Student: What is the target, and where is its binding site?

Tutor: It is a Toprim domain-containing protein from Candidatus Woesearchaeota. The modelled site spans parts of helices, a short strand and neighbouring loops.

Student: Here is the target sequence: MVAVEDKVFVEDALMRLRDSGMLVIVEGPKDEVALRALGIERVVHLRGNLVLFSEQVAAVADEVALLTDLDAEGKKLYGQLSQHLSRNGVRVDNKFRNVLFRHSTLRQIEGMVGYLGRNATD

And here is the starting binder, a nanobody: QVQLQESGGGLVQAGGSLRLSCAASERIFRRYTMGWFRQGPGKEREFAAAILRKGDITYYADSVKGRFTISRDNDKNTVYLQMNSLKPDDTAVYYCAAGDYIAVDGLTEGFRPNYWGQGTQVTVSS

Predicted complex (target, then binder):
Amino acid sequence: MVAVEDKVFVEDALMRLRDSGMLVIVEGPKDEVALRALGIERVVHLRGNLVLFSEQVAAVADEVALLTDLDAEGKKLYGQLSQHLSRNGVRVDNKFRNVLFRHSTLRQIEGMVGYLGRNATD
Amino acid sequence: QVQLQESGGGLVQAGGSLRLSCAASERIFRRYTMGWFRQGPGKEREFAAAILRKGDITYYADSVKGRFTISRDNDKNTVYLQMNSLKPDDTAVYYCAAGDYIAVDGLTEGFRPNYWGQGTQVTVSS
Repeated sequence: MVAVEDKVFVEDALMRLRDSGMLVIVEGPKDEVALRALGIERVVHLRGNLVLFSEQVAAVADEVALLTDLDAEGKKLYGQLSQHLSRNGVRVDNKFRNVLFRHSTLRQIEGMVGYLGRNATD
Repeated sequence: QVQLQESGGGLVQAGGSLRLSCAASERIFRRYTMGWFRQGPGKEREFAAAILRKGDITYYADSVKGRFTISRDNDKNTVYLQMNSLKPDDTAVYYCAAGDYIAVDGLTEGFRPNYWGQGTQVTVSS
């Protein structure tokens, strides 16, 4: 059960992420679609080998937000990708990810639109 | 209001050269990979060239390699496409584009433009 104030924290953190203009990295194309629907302008999904992917990210960004899924497999992937990005000089911002852990029950990034938007009634 | 503005299109004879320019807002130019797409008559828009934000790394579609050169002028927030040895098949509307570009495994499919110019016509006559 997610309290009303928890969703306020998530929505505020999402607004801050959106306004930052930071490149956001997600696991797959459905996650990318979800974040674009929420107004995230700069989002890409993981493709290919993590080492090569991290090198390519470093060519285009100094700082990223990394949003793998929040389940056990997504946490492992987060750790692996964070290490490769840091080795290439890319800073990984985890502010929004931490808010999701602290203030949500969301585990699959692709579900974020439903999590946030389906509570609005018309 | 206009975030990407192309110029330099026109009519040119086969074998000739033309240089396209794309002026970008500072925000877009500073943040994104810049590139060019083109759309020939009756064809889908296709990737032509990109230049990454950092390090002047460039990518080209096979159809233009060796003939086209993309470059950037950071002082003018401008990207150029130098087109040499032009062919009638190069006739197209050329679009400046900005977005993220992750070229994993050497593939060009990773260019996801967020912004597009209005396009400039290039016509190559026989």

Tutor: We number sequentially along each chain, without an antibody scheme, and every replacement is in the binder. The structures and binding effects all come from computation, so treat them as plausible guesses rather than measurements. The starting design has no reliable placement on the target.

Student: Does serine in place of Asp100, in CDR3, give the target a stronger partner?

Tutor: No, a weaker one is predicted. A negative charge goes, but neither version docks reliably, so contacts cannot explain it. We keep the starting design.

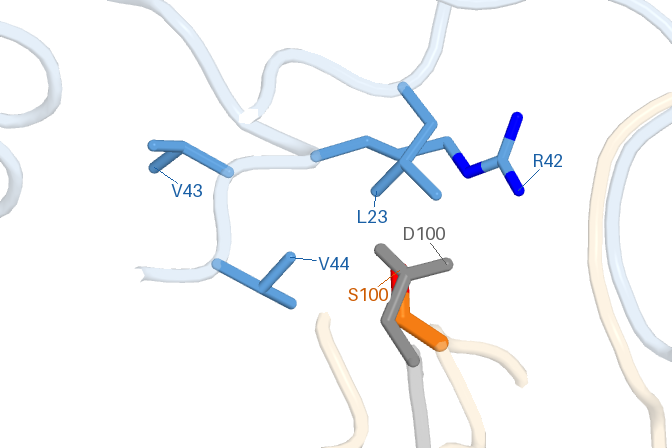
Serine in place of Asp100 near target Leu23, Arg42, Val43 and Val44, with the old side chain gray, the new one orange and target residues blue. These views use one predicted model apiece and draw its polar contacts as dashes; the discussion ignores those that don't recur across predictions.

Student: What's the verdict on histidine in place of Tyr59, in CDR2?

Tutor: Indifferent: no real change is predicted. The smaller ring leaves the placement unresolved, and Tyr59 stays.

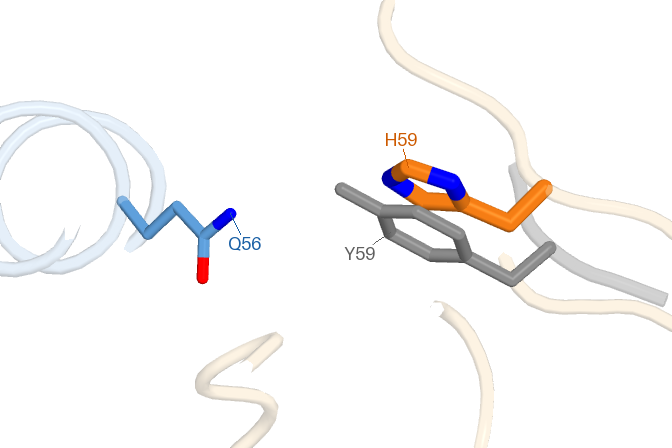
Histidine in place of Tyr59, with target Gln56.

Student: Should I worry about phenylalanine in place of Thr33, tyrosine in place of Lys54 and glutamine in place of Val104?

Tutor: Yes, binding is predicted to worsen. These span all three CDRs, and without a dependable pose none can be singled out. They are dropped.

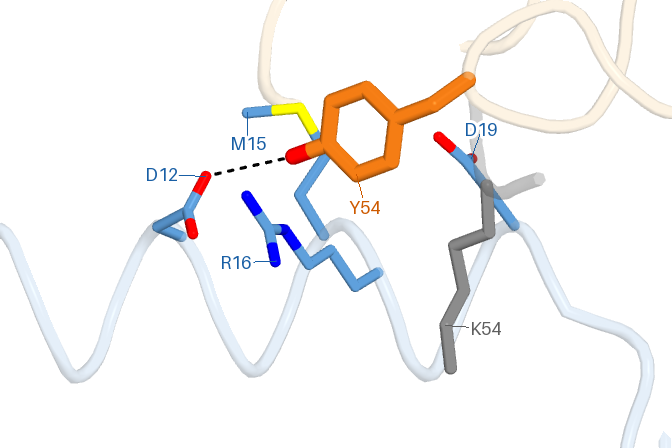
Tyrosine in place of Lys54 near target Asp12, Met15, Arg16 and Asp19, with the old binder laid onto the new pose.

Student: How does a design bind with tyrosine in place of Arg31, leucine in place of Lys54, valine in place of Tyr101 and tyrosine in place of Ala103?

Tutor: More weakly than the starting design, by prediction. Trading positive charges for greasier side chains yields no settled interface here, so we move on without them.

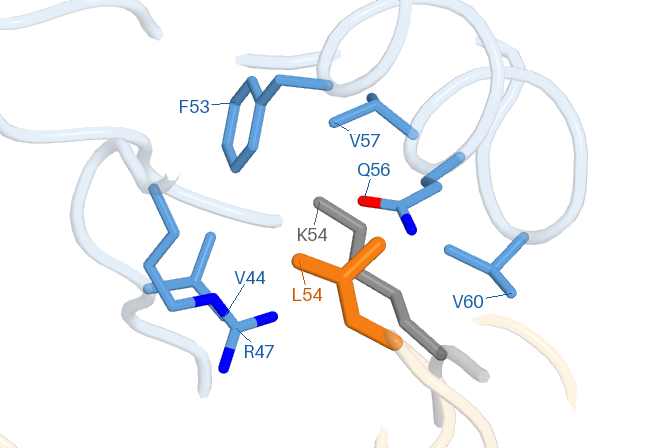
Leucine in place of Lys54 near target Val44, Arg47, Phe53 and Val60, with the old binder laid onto the new pose.

Student: Take lysine in place of Arg53, asparagine in place of Ile102, glycine in place of Asp105 and proline in place of Asn114. Does that retain, exceed or fall short of the starting design's binding?

Tutor: It is predicted to fall short. Glycine and proline could change CDR3's shape, but there are no trustworthy contacts to check. The starting design stands.

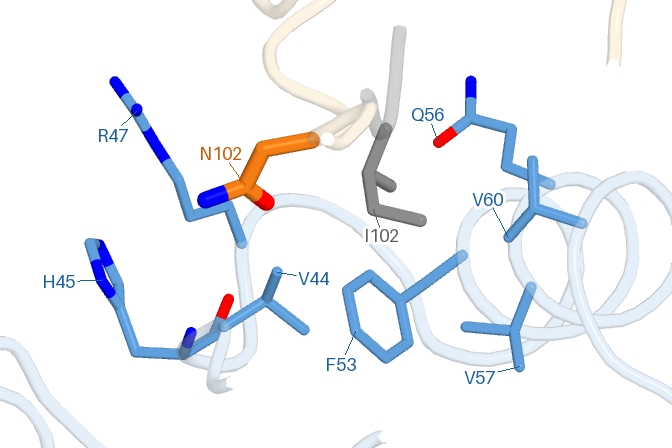
Asparagine in place of Ile102 near target Val44, Arg47, Phe53 and Val57.

Student: Do tryptophan in place of Arg31, phenylalanine in place of Tyr32 and serine in place of Glu109 make a stronger partner?

Tutor: Yes, a far stronger one is predicted, and a defined pose appears. In CDR1, Trp31 lies against target Gly21, Glu41 and Arg42, with a backbone hydrogen bond to that arginine. Phe32 also rests against target Glu41 and Arg42, while Ser109 makes no lasting contact. The rings plausibly cover the carbon stretches of those charged side chains, though this design cannot apportion credit. It becomes the best design so far.

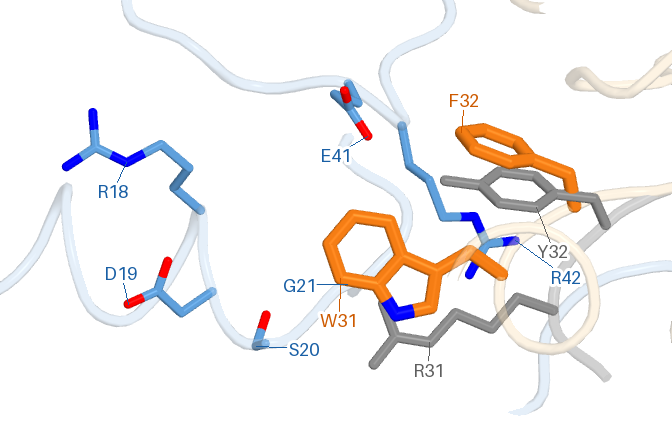
Tryptophan in place of Arg31 and phenylalanine in place of Tyr32, with target Gly21, Glu41 and Arg42.

Student: What's the verdict on isoleucine in place of Phe32, leucine in place of Ala103, valine in place of Asn114 and lysine in place of Tyr115?

Tutor: Unfavorable: much weaker predicted binding, and the pose becomes uncertain. Before, Phe32 lay against target Glu41, Tyr115 hydrogen-bonded to it and Asn114 to its backbone, while Ala103 made a backbone hydrogen bond with target Gln56. Disturbing so much around that glutamate may be the cause. We keep none of these.

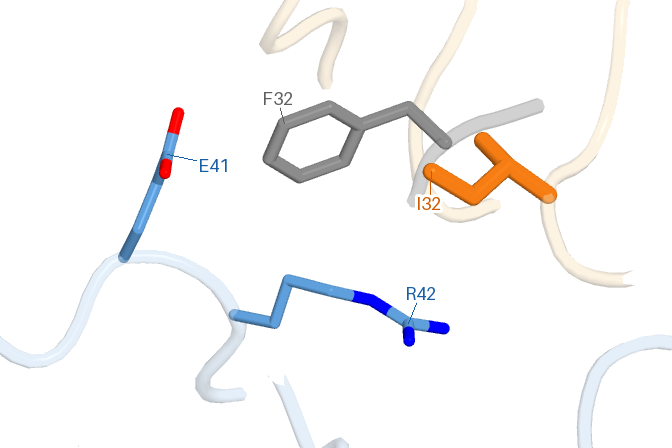
Isoleucine in place of Phe32, with target Glu41 and Arg42.

Student: Might serine in place of Thr33, in CDR1, wreck binding?

Tutor: No, it is predicted to enhance it. Both residues only graze target Val60, so contacts don't explain the gain; perhaps shedding a methyl group eases the fit. Ser33 is carried forward.

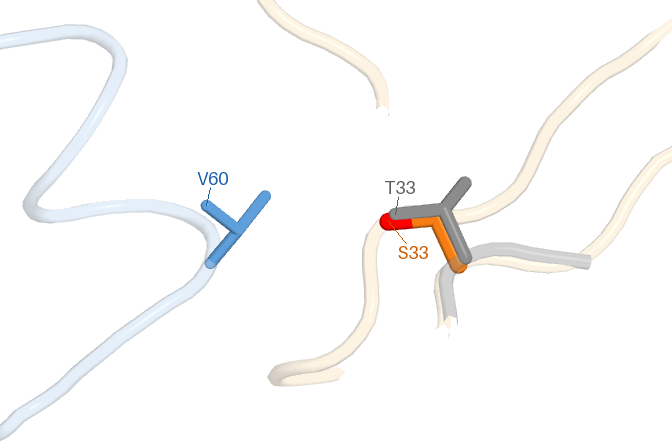
Serine in place of Thr33, with target Val60.

Student: How does arginine in place of Trp31 compare with the best design so far?

Tutor: It is modelled as binding more weakly. Arginine forms a salt bridge with target Glu41 but gives up tryptophan's packing and its backbone hydrogen bond to target Arg42. This lone reversal suggests that a broad ring is worth more here than a charge pair. Trp31 stays.

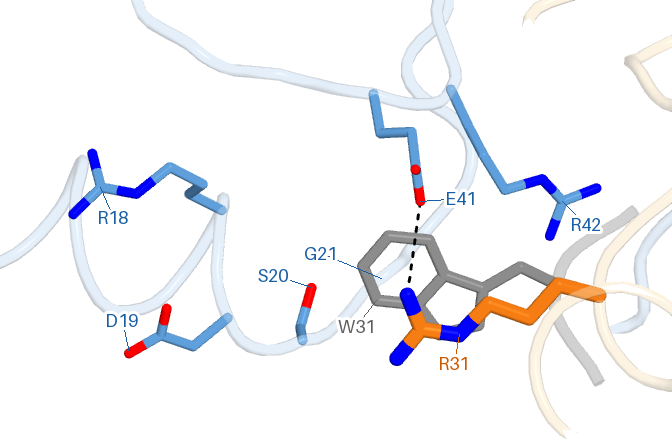
Arginine in place of Trp31, with target Gly21, Glu41 and Arg42.

Student: Does glutamate in place of Gly110, in CDR3, retain, exceed or fall short of our best binding?

Tutor: It is expected to retain it. Glycine had no regular contact, and glutamate just brushes target Arg47. Binder Ile102 and Asp105 lose their backbone hydrogen bond and salt bridge, respectively, to that arginine, and Ala103 loses its bond to target Gln56. Why this costs nothing evident is unclear. We keep glycine.

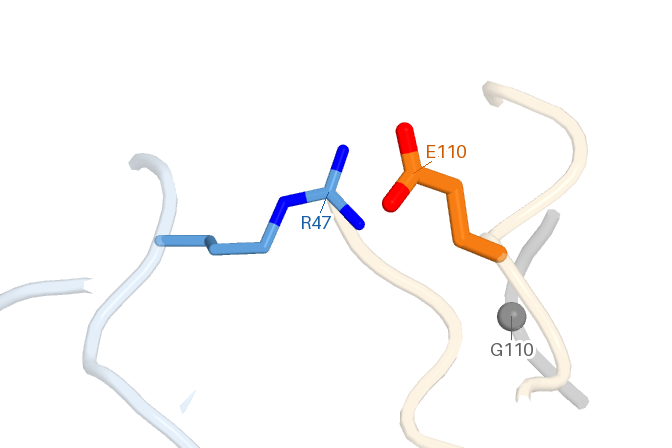
Glutamate in place of Gly110, with target Arg47.

Student: Do serine in place of Leu107, aspartate in place of Ser109, glutamate in place of Gly110 and lysine in place of Arg112 make a stronger partner?

Tutor: Yes, stronger by prediction. Arg112 had a salt bridge with target Glu32 but sat near the positive target Arg36 and Arg47; lysine stays clear of them. Positions 107 and 109 remain off the interface, and Glu110 skims target Arg47. Elsewhere, Trp31 trades target Glu41 for Asp19, Asp100 settles against target Arg42, and Tyr59 hydrogen-bonds to target Gln56 as Ala103 and Val104 lose their hold on it. Reduced repulsion may help, but no single replacement can claim the gain. All four are carried forward.

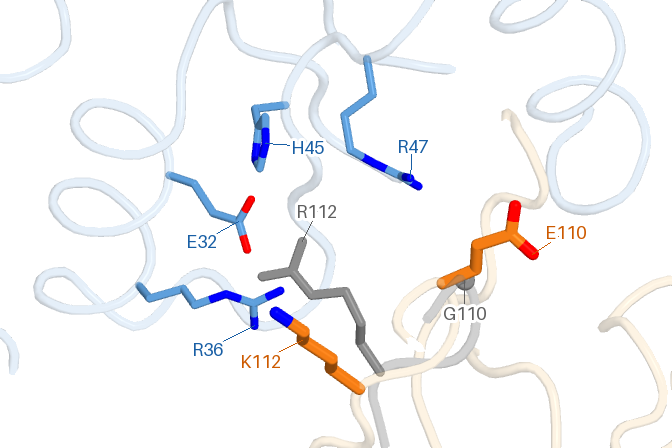
Lysine in place of Arg112 and glutamate in place of Gly110, with target Glu32, Arg36, His45 and Arg47.

Student: What's the verdict on leucine in place of Phe32, isoleucine in place of Leu52, glutamate in place of Ile57 and arginine in place of Tyr59?

Tutor: Unfavorable: far weaker predicted binding, with no dependable pose. Phe32 had covered target Glu41 and Arg42, Leu52 leaned on target Val60, Ile57 grazed target Ala59, and Tyr59 bonded to target Gln56. CDR1 and CDR2 change together, so the blame cannot be assigned. The set is dropped.

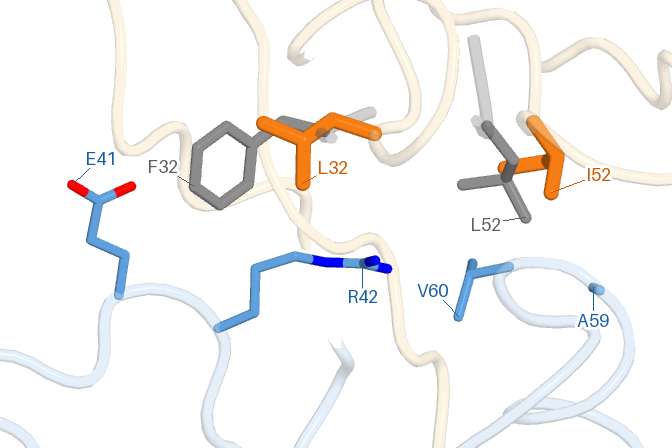
Leucine in place of Phe32 and isoleucine in place of Leu52, with target Glu41, Arg42, Ala59 and Val60.

Student: Should I worry about glutamine in place of Trp31, serine in place of Tyr59 and tyrosine in place of Asn114?

Tutor: Yes, binding is predicted to worsen greatly. Gln31 hydrogen-bonds to the backbone of target Gly21 but loses the ring's broad packing. Ser59 no longer reaches target Gln56, and Tyr114 trades a hydrogen bond to target Glu41's backbone for contact with target Arg42. Binder Arg27 also loses its salt bridge to target Glu41, while binder Arg53 gains one to target Asp62. The new contacts apparently cannot compensate, so we keep none of these replacements.

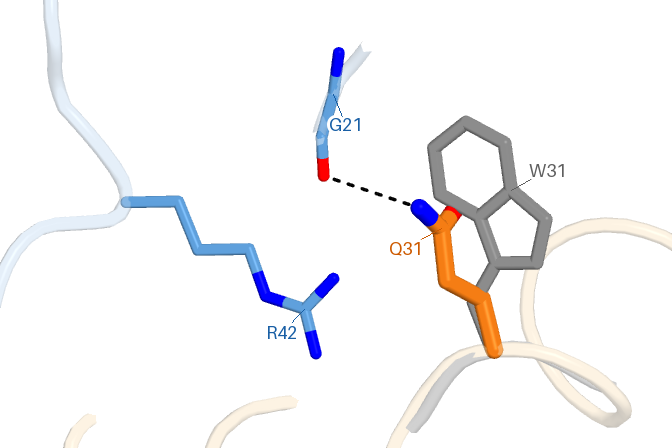
Glutamine in place of Trp31 near target Gly21 and Arg42, with the old binder laid onto the new pose.

Student: How does the design with histidine in place of Ser33 bind?

Tutor: Far more weakly in the prediction, with no clear placement. Serine only grazed target Val60, so little direct contact is at stake. Given that serine also beat threonine, space here is probably tight. Ser33 stays.

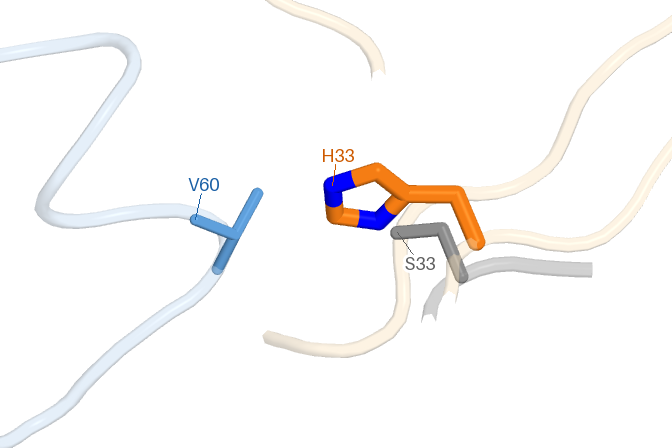
Histidine in place of Ser33, with target Val60.

Student: Does phenylalanine in place of Arg53, in CDR2, retain, exceed or fall short of our best binding?

Tutor: It is predicted to fall short. Arginine nestled against target Val60 and hydrogen-bonded to its backbone, despite lying near the positive target Arg42. Phenylalanine holds no contact, and Trp31 slips off target Ser20. Those interactions seem to outweigh the repulsion, so Arg53 stays.

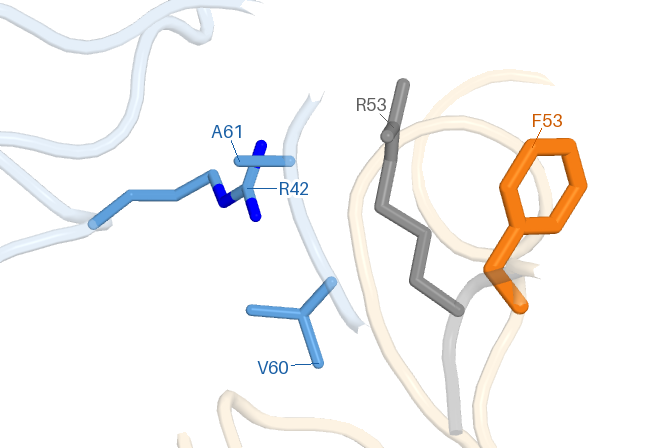
Phenylalanine in place of Arg53, with target Arg42, Val60 and Ala61.

Student: Does tyrosine in place of Ala103, in CDR3, make a stronger partner?

Tutor: No, an equivalent one is predicted. Either side chain merely brushes target Gln56, suggesting that the ring finds room but little to grip. We keep alanine.

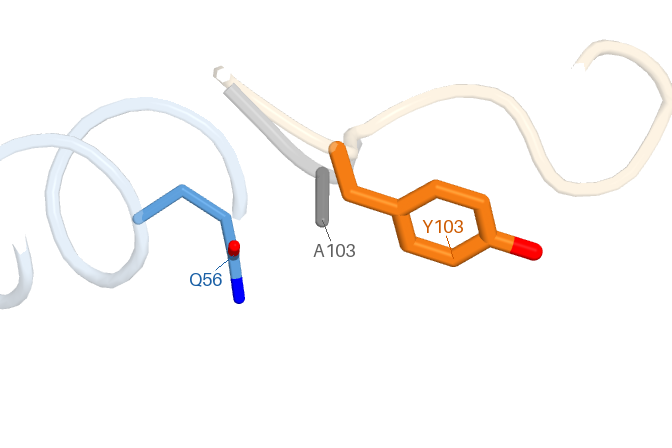
Tyrosine in place of Ala103, with target Gln56.

Student: What's the verdict on valine in place of Leu52, leucine in place of Tyr59 and leucine in place of Asn114?

Tutor: Unfavorable: much weaker predicted binding, and the placement turns unreliable. Valine shortens the side chain that met target Val60, and leucine side chains cannot supply the hydrogen bonds to target Gln56 and the backbone of target Glu41. Any of these may matter, and all are dropped.

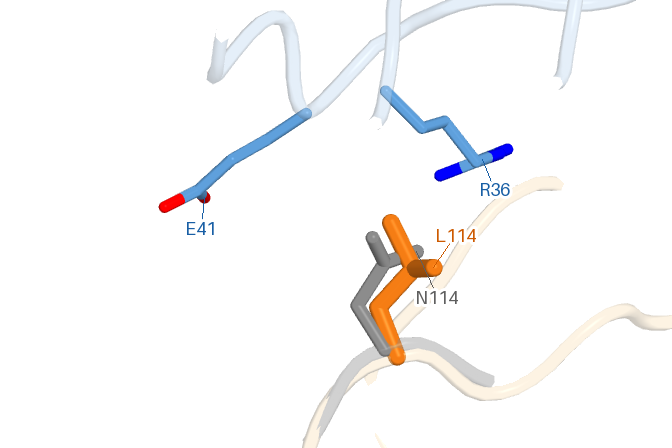
Leucine in place of Asn114 near target Arg36 and Glu41, with the variant laid onto the earlier design's pose.

Student: Which design is best overall?

Tutor: The one carrying Trp31, Phe32, Ser33, Ser107, Asp109, Glu110 and Lys112. It has a confidently modelled interface and far stronger predicted binding than the start. Its sequence is: QVQLQESGGGLVQAGGSLRLSCAASERIFRWFSMGWFRQGPGKEREFAAAILRKGDITYYADSVKGRFTISRDNDKNTVYLQMNSLKPDDTAVYYCAAGDYIAVDGSTDEFKPNYWGQGTQVTVSS

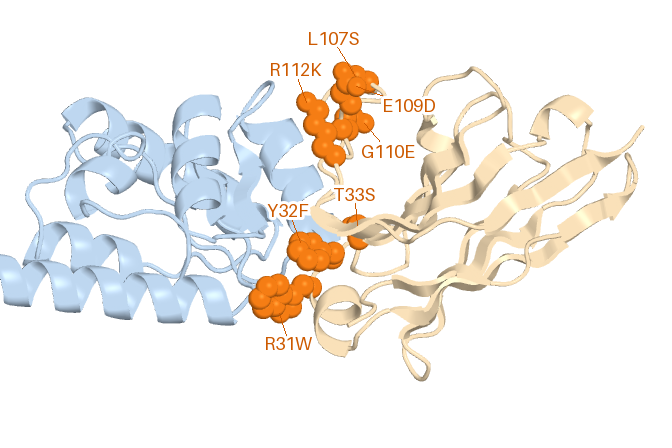
The final complex, with the target pale blue, the binder pale orange and side chains that differ from the start as orange spheres.

Student: So what does this target want from a binder?

Tutor: The predictions favor aromatic rings at binder positions 31 and 32, covering target Asp19 to Gly21, Glu41 and Arg42, and a small residue at 33. Tryptophan at 31 and serine at 33 have direct support from single replacements, as does arginine at 53, which bonds to target Val60's backbone.

The other preferences are inferred from the pose and from grouped replacements. Polar groups from binder Arg27, Asn114 and Tyr115 surround target Glu41. Binder Asp100 pairs with target Arg42, Lys54 with target Asp62, and Tyr59 with target Gln56. Binder Leu52 supplies nonpolar contact with target Val60, Ile102 with target Val44, Phe53 and Val57, and Val104 with target Arg47 and Phe53.

The predictions argue against bulk at 33, giving up the CDR1 rings, stripping several hydrogen-bonding side chains at once and, more tentatively, placing positive charge close to target Arg36 and Arg47.